Minibinder variants against a DUF6869 domain-containing protein from Caulobacteraceae

Target sequence: MQTHHAHSNEEISRSWIAHYVRMGRPSSAAEIKAHDDDPDWWAVRTLMELDRQDPARALDITFLIAKGSDDAWVVENLGAGPLEDLIDGDPTLLDAIALETASNPRLKEALQSVWQGEMSDDTWARLRRIAGS

Starting binder sequence: EEEEEEEEEEVRELIRRVLEPGSSEEDKERLYDRIVRDLEKAHEIFRAILEFPSEEARKIVLKALRSVAKERGLPALFVRLASEAIEEIEAENQ

Predicted structure:
Amino acid sequence: MQTHHAHSNEEISRSWIAHYVRMGRPSSAAEIKAHDDDPDWWAVRTLMELDRQDPARALDITFLIAKGSDDAWVVENLGAGPLEDLIDGDPTLLDAIALETASNPRLKEALQSVWQGEMSDDTWARLRRIAGS
Amino acid sequence: EEEEEEEEEEVRELIRRVLEPGSSEEDKERLYDRIVRDLEKAHEIFRAILEFPSEEARKIVLKALRSVAKERGLPALFVRLASEAIEEIEAENQ
Repeated sequence: MQTHHAHSNEEISRSWIAHYVRMGRPSSAAEIKAHDDDPDWWAVRTLMELDRQDPARALDITFLIAKGSDDAWVVENLGAGPLEDLIDGDPTLLDAIALETASNPRLKEALQSVWQGEMSDDTWARLRRIAGS
Repeated sequence: EEEEEEEEEEVRELIRRVLEPGSSEEDKERLYDRIVRDLEKAHEIFRAILEFPSEEARKIVLKALRSVAKERGLPALFVRLASEAIEEIEAENQ
């Protein structure tokens, strides 16, 4: 997938969800290897690229993902993957995230899967307050 | 018994290589591949990482593993495994 302008945010979010629902949490090396052969793998790659190229659009897609699924594996990967990367890259995105959590409880839940990593203590404290800890 | 000792040595060597300054992406991928080869033992490998003598070393290794997992589309793979290893260590210290 070389371009991501060919798909709507809704198409990307639906395929991203479908990928993680179908594959589930892997229990073997063979299941991990099969991950790249999934027909919806392109959506995972697209969101990774959008995180770098168009963070505002990537963030909107994460909101759609959280509204579209309550599957625990989906929510955990949403937090540990794209949400963590977006916040680390631009902590001011927490402003939009805070506003969205008022009407998007799975987004709030996904924040529980974010690690502090190299985030400043101030960013981390704000993230934890938004997540409701 | 001999097989278990060779596996332990292999894991320690992979960790050592990841800790070296300028460690390659290939070294990080090798450690990842070794861990996921037998997911039933993955918590033991994470426990070994968490008991490593240096907090800085632990952060470097965990960051490397998380980076590979994200690139492979499985960012949440190690979140629970690390938590399980921490709980096990804490239970033993009580």

All structures and changes in binding were computed, and none was checked by measurement.

Variant 1. Binder glycine 73 was changed to histidine. This loop glycine had hydrogen-bonded through its backbone to target Tyr20. The predicted direction of binding was steeply downward. The histidine kept that bond and reached target Trp41, so the loss may reflect a loop that needed glycine's flexibility or small size. The starting design remained the current lead.

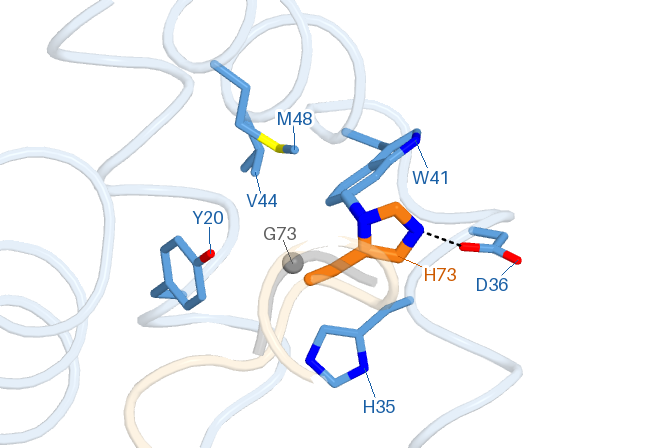
Glycine 73 to histidine near target Tyr20, His35 and Trp41, with the old side chain gray, the new one orange and target residues blue. Only one of the repeated predictions is pictured each time, with dashes for its possible hydrogen bonds; the description keeps to bonds found in a majority of the models.

Variant 2. Binder alanine 76, in helix 5, was changed to valine. The alanine had nestled against target Trp73, Glu76 and Asn77, with a backbone hydrogen bond to Asn77. Relative to the current lead, the predicted interaction was weaker. Valine kept the same neighbors but lost the bond, and binder Pro75 also parted from target Asn77. The branched side chain probably hindered a close approach.

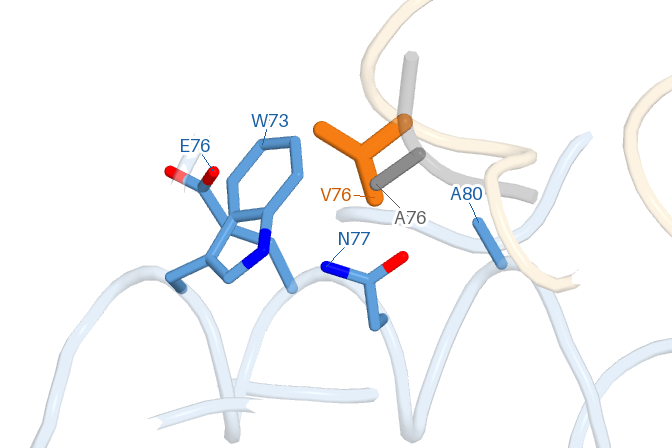
Alanine 76 to valine, with target Trp73, Glu76, Asn77 and Ala80.

Variant 3. Binder glycine 73, whose backbone bonded to target Tyr20, was changed to tryptophan. In this variant, predicted recognition of the target was much poorer than in the current lead. The ring lay against target Tyr20, His35 and Trp41 and the bond survived, but binder Leu77 left target Pro26. As with histidine, added contact apparently could not make up for losing glycine.

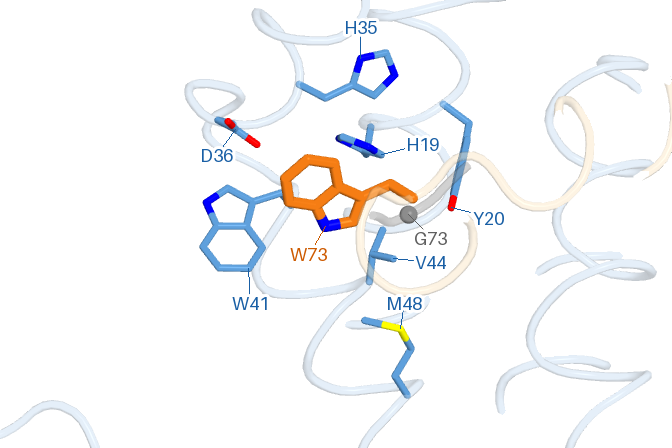
Glycine 73 to tryptophan, with target Tyr20, His35 and Trp41.

Variant 4. Binder alanine 76, seated against target Trp73, Glu76 and Asn77, was changed to aspartate. The result was a worse predicted binder. Aspartate retained the backbone bond to target Asn77 and reached Ala80, but brought a negative charge close to target Glu76. Repulsion probably contributed, although the setback with uncharged valine suggested that size mattered too.

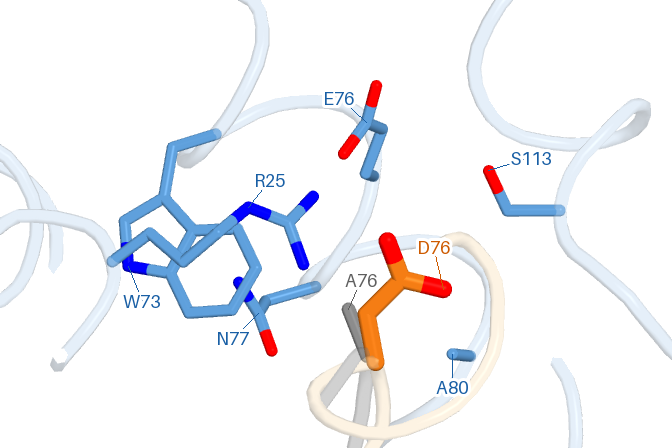
Alanine 76 to aspartate, with target Trp73, Glu76, Asn77 and Ala80.

Variant 5. Binder valine 79, in helix 5, was changed to leucine. The valine had only grazed target Ala80, Ser113 and Trp115. Applied to the current lead, the replacement was predicted to be roughly binding-neutral and was not kept. Leucine reached target Glu76 and Ser113, polar residues that presumably offered little to a longer hydrocarbon.

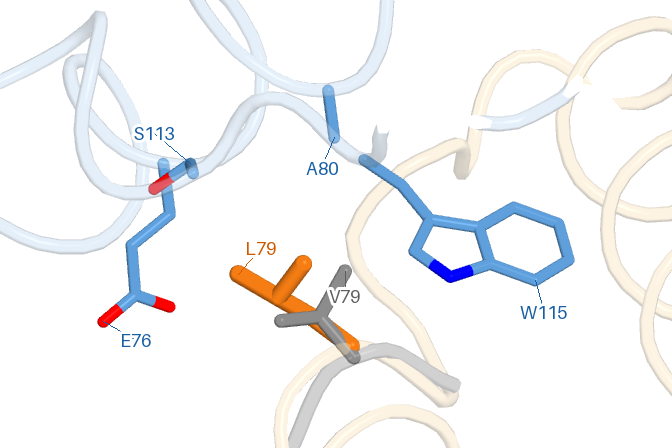
Valine 79 to leucine, with target Glu76, Ala80, Ser113 and Trp115.

Variant 6. Binder proline 75, at the start of helix 5, was changed to asparagine. Its ring had rested on target Asn77, Ala80 and Gly81. Predicted binding moved downward. Asparagine hydrogen-bonded to the backbone of target Ala80 but gave up the ring's packing, and binder Ala76 lost its bond to target Asn77. A short polar side chain seemed to cover this patch poorly.

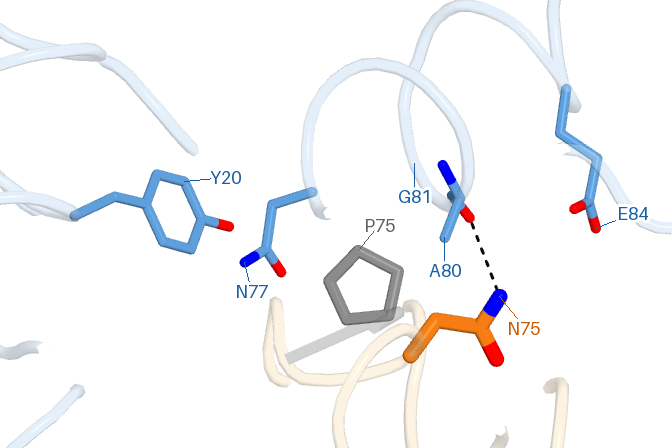
Proline 75 to asparagine, with target Asn77, Ala80 and Gly81.

Variant 7. Three binder replacements came together: arginine 37 to tryptophan, arginine 66 to tryptophan and leucine 77 to alanine. Arg37 had brushed target Ala29, and Leu77 had touched target Pro26. Arg66 had met target Trp115, formed a salt bridge with Glu84 and hydrogen-bonded to the Ser113 backbone. The predicted interaction was far weaker than the current lead's. Binder Trp37 met target Lys33, binder Trp66 lay against target Glu84 and Trp115 without the polar bonds, and binder Ala77 touched target Trp73 instead of Pro26. Lost bonds and lost bulk were both plausible causes, but no replacement was isolated.

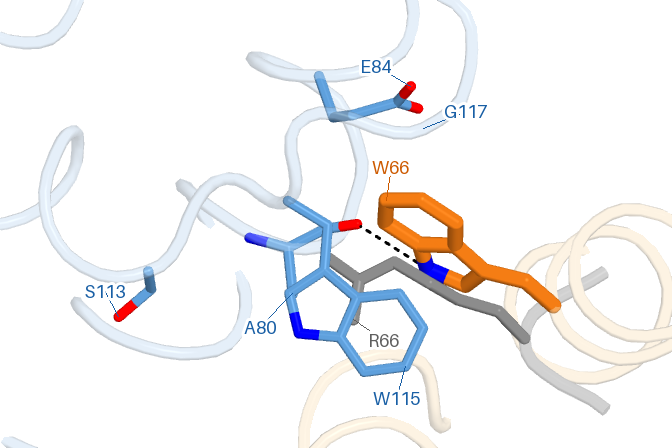
Arginine 66 to tryptophan, with target Glu84, Ser113 and Trp115.

Variant 8. Binder leucine 62, in helix 4 and in marginal contact with target Trp115, was changed to glutamate. Predicted recognition was about equal to that of the current lead, which was retained. Glutamate settled against target Trp115, while binder Arg66 lost its salt bridge to target Glu84. The two effects may have offset each other.

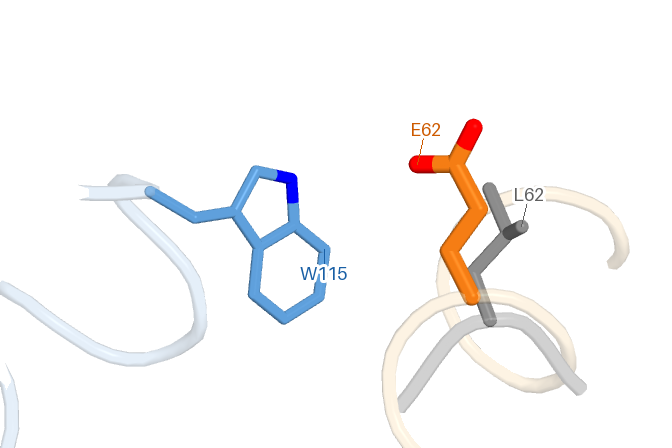
Leucine 62 to glutamate, with target Trp115.

Variant 9. Binder valine 79, at the fringe of target Ala80, Ser113 and Trp115, was changed to glutamine. This gave a better predicted binder, which became the current lead. Glutamine fitted against target Ala80 and Trp115 and hydrogen-bonded to the Ser113 backbone, while binder Leu39 and Leu77 gained contact with target Ile32. In this background, the amide may have helped by making a bond that neither valine nor leucine could offer.

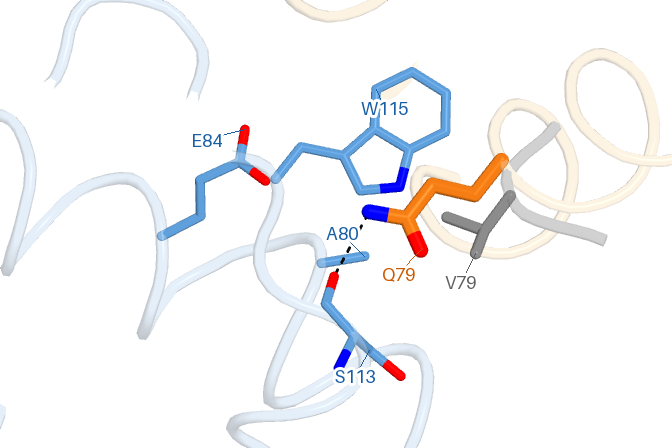
Valine 79 to glutamine, with target Ala80, Ser113 and Trp115.

Variant 10. The binder replacements were valine 36 to isoleucine, arginine 72 to leucine and alanine 76 to glutamine. Val36 had touched target Ile32, Arg72 had skimmed target His35 and Trp41, and Ala76 had sat against target Trp73, Glu76 and Asn77. Applied to the current lead, the set was predicted to disfavor binding strongly. The first two positions kept their contacts. Binder Gln76 shifted its packing from target Asn77 to Ala80, and binder Gln79 lost its bond to target Ser113. Crowding at position 76 would fit the earlier variants, though this combination could not establish it.

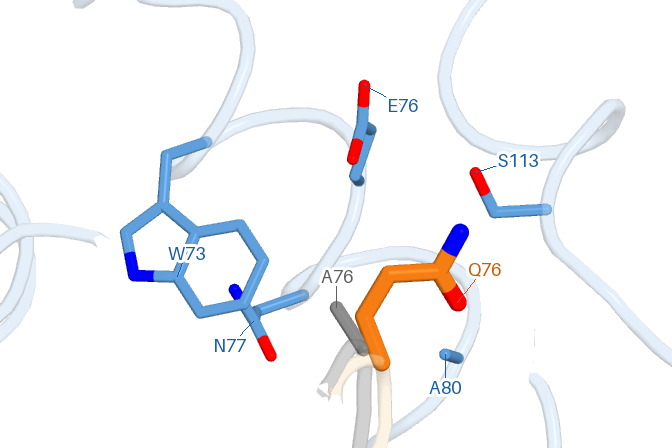
Alanine 76 to glutamine, with target Trp73, Glu76, Asn77 and Ala80.

Variant 11. The binder replacements were glutamate 71 to aspartate, leucine 74 to serine and alanine 76 to phenylalanine. Glu71 had lain at the edge of target Trp41, Met48 and Arg52, and Leu74 had touched target Pro26, Ile32 and His35. Ala76 still occupied its site by target Trp73. Predicted binding fell sharply. The variant could not be placed reliably on the target, so its contacts were unknown. Removing a hydrophobic loop contact and forcing a ring into alanine's space were possible causes that could not be separated.

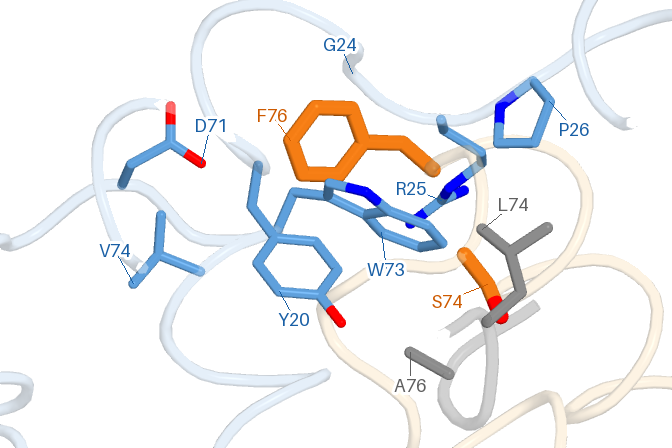
Alanine 76 to phenylalanine and leucine 74 to serine, overlaid on the earlier design's pose near target Tyr20, Pro26 and Trp73.

Variant 12. Binder glutamate 71, in helix 4, was changed to alanine. It had made only glancing contact with target Trp41, Met48 and Arg52. The predicted interaction was neither clearly stronger nor weaker, and the current lead stood. Alanine still grazed target Trp41 and Met48, suggesting that this peripheral side chain contributed little.

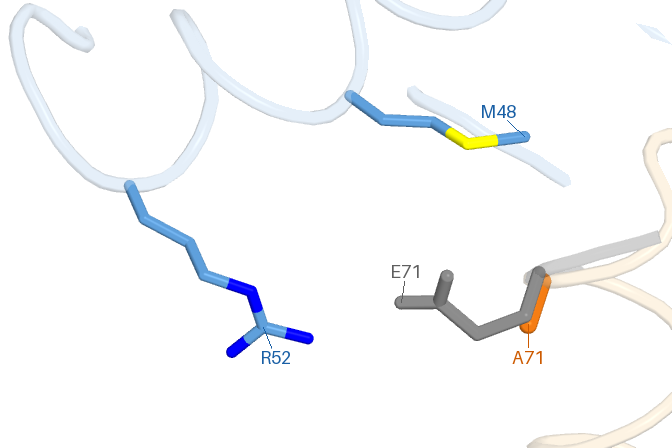
Glutamate 71 to alanine, with target Met48 and Arg52.

Variant 13. Binder lysine 63, in helix 4 and salt-bridged to target Glu118, was changed to arginine. Predicted recognition about matched that of the current lead, so lysine stayed. Arginine preserved both the contact and the salt bridge, and either positive group apparently served equally well.

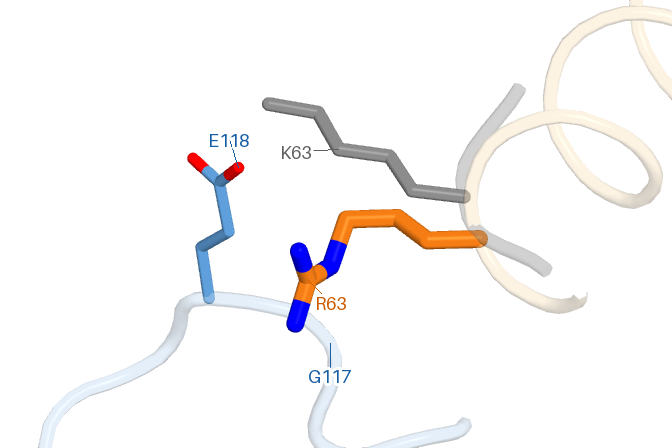
Lysine 63 to arginine, with target Gly117 and Glu118.

Variant 14. Binder phenylalanine 78, in helix 5, was changed to tryptophan. In the current lead it had leaned against target Trp115. The replacement made a worse predicted binder. Tryptophan held no consistent contact with the target, perhaps because its larger ring could not take up the same position.

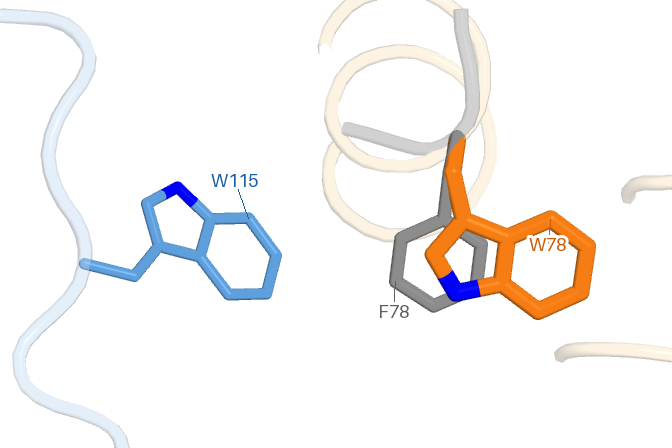
Phenylalanine 78 to tryptophan, with target Trp115.

Variant 15. The binder replacements were lysine 63 to tyrosine, arginine 66 to histidine and leucine 77 to phenylalanine. Lys63 had paired with target Glu118, Arg66 had paired with target Glu84 and touched Trp115, and Leu77 had met target Ile32. The set was predicted to favor binding and became the current lead. Binder Tyr63 lay against target Trp115 and Gly117. Binder His66 touched target Ala80 and Trp115, hydrogen-bonding to Glu84 and the Ala80 backbone. Binder Phe77 spanned target Pro26, Ile32 and Trp73. Broader ring packing and the new hydrogen bonds may have outweighed the lost salt bridges, but no single replacement could be credited.

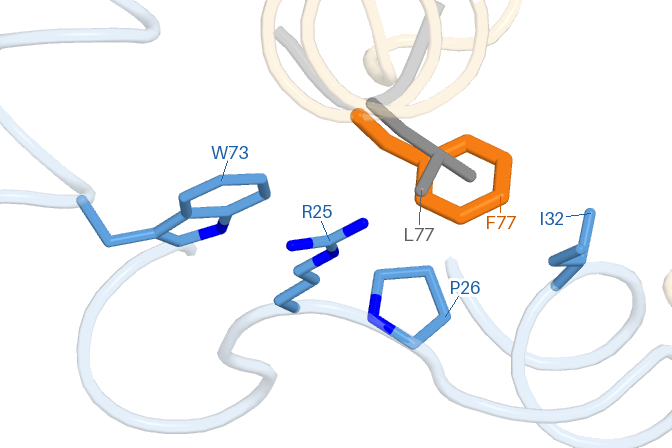
Leucine 77 to phenylalanine, with target Pro26, Ile32 and Trp73.

Variant 16. Binder glutamate 71, which now formed a salt bridge with target Arg45, was changed to methionine. Predicted binding showed no clear movement, and the replacement was set aside. Methionine lost the bridge and only brushed target Trp41 and Met48. This edge position again seemed to matter little, possibly because water weakens exposed charge pairs.

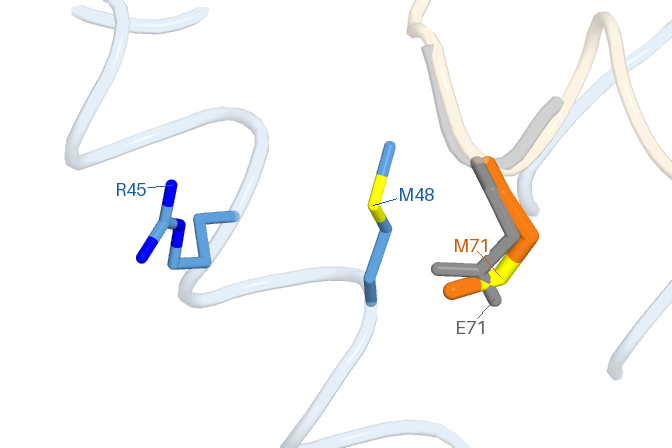
Glutamate 71 to methionine, with target Arg45 and Met48.

Variant 17. Binder proline 75, resting on target Ala80 and Gly81, was changed to glutamine. The predicted interaction was about as strong as the current lead's, and proline stayed. Glutamine kept those contacts, added target Asn77, and hydrogen-bonded to Tyr20 and Asn77. Its extra length may have preserved packing that asparagine had lost in an earlier background, while the new bonds perhaps only repaid the cost of burying a flexible polar group.

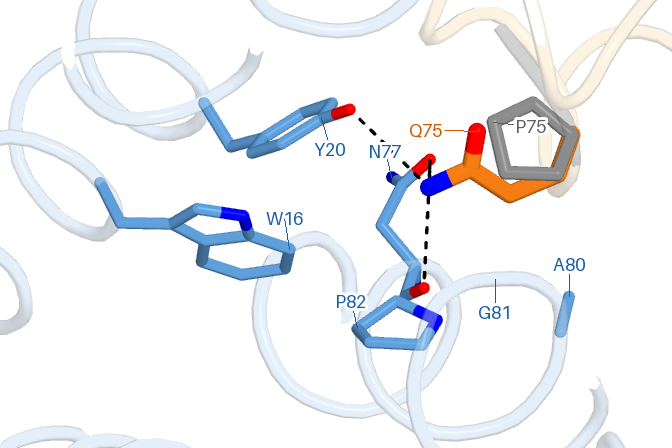
Proline 75 to glutamine, with target Tyr20, Asn77, Ala80 and Gly81.

Variant 18. Binder tyrosine 63, lying against target Trp115 and Gly117, was changed to phenylalanine. Predicted recognition was essentially equal to that of the current lead, which kept its tyrosine. Phenylalanine made the same contacts, implying that the hydroxyl was dispensable.

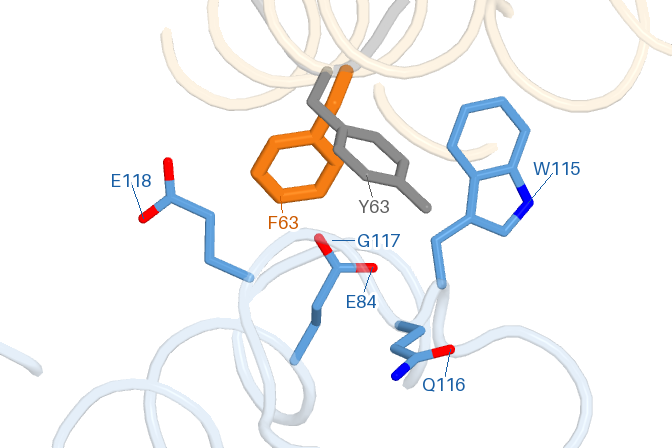
Tyrosine 63 to phenylalanine, with target Trp115 and Gly117.

Variant 19. The binder received a reversion, glutamine 79 to valine. The glutamine had touched target Ala80 and Trp115 and bonded to the Ser113 backbone. There was no appreciable change in predicted binding, and the current lead was retained. Valine lacked the bond but touched target Trp115, which also gained binder Leu62 and lost binder Tyr63 as neighbors. Glutamine's earlier advantage seemed to depend on context, perhaps because binder His66 now engaged the same patch.

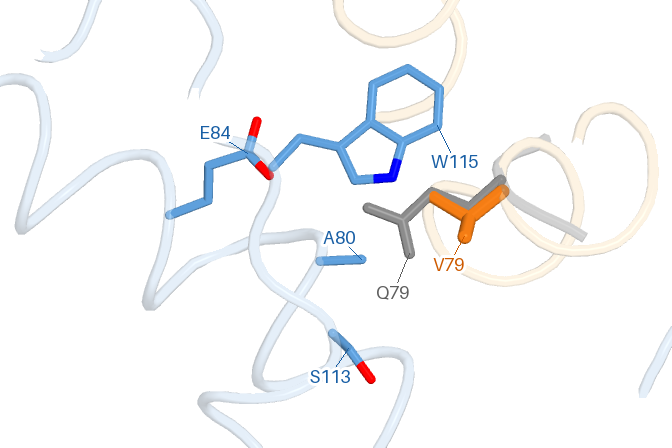
Glutamine 79 to valine, with target Ala80, Ser113 and Trp115.

The best design overall was variant 15, combining valine 79 to glutamine with lysine 63 to tyrosine, arginine 66 to histidine and leucine 77 to phenylalanine. Its interface was modelled with confidence, and it was predicted to bind far better than the starting design.

Final binder sequence: EEEEEEEEEEVRELIRRVLEPGSSEEDKERLYDRIVRDLEKAHEIFRAILEFPSEEARKIVLYALHSVAKERGLPAFFQRLASEAIEEIEAENQ

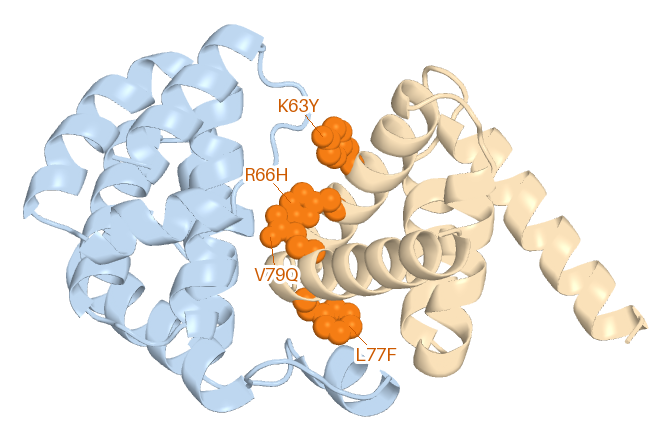
The whole final complex, with the target pale blue, the binder pale orange and side chains that differ from the start shown as orange spheres.

For this target, the predictions favored a close fit by the binder's loop and the start of helix 5. That meant glycine at 73, bonding through its backbone to target Tyr20 and His35, and a small alanine at 76, against target Trp73, Glu76 and Asn77. Binder position 75 accepted proline or glutamine over target Ala80 and Gly81. Hydrophobic Leu74 and Phe77 of the binder covered the patch around target Pro26, though neither position was varied alone.

Around target Trp115, the predictions favored phenylalanine at binder position 78 and, as part of a combination, an aromatic ring at 63 and a hydrogen-bonding histidine at 66. Glutamine at 79 helped before that combination arrived and was optional afterward. Binder Lys70 paired with target Glu84 and Asp85, and binder Arg80 with target Glu76, but neither was tested. Binder positions 62 and 71 tolerated the replacements tried.

The predictions argued against bulky rings at binder position 73, added size or negative charge at 76, asparagine at 75 and tryptophan at 78. Extra contacts alone were a poor guide to predicted binding, especially where the smallest residues already fitted.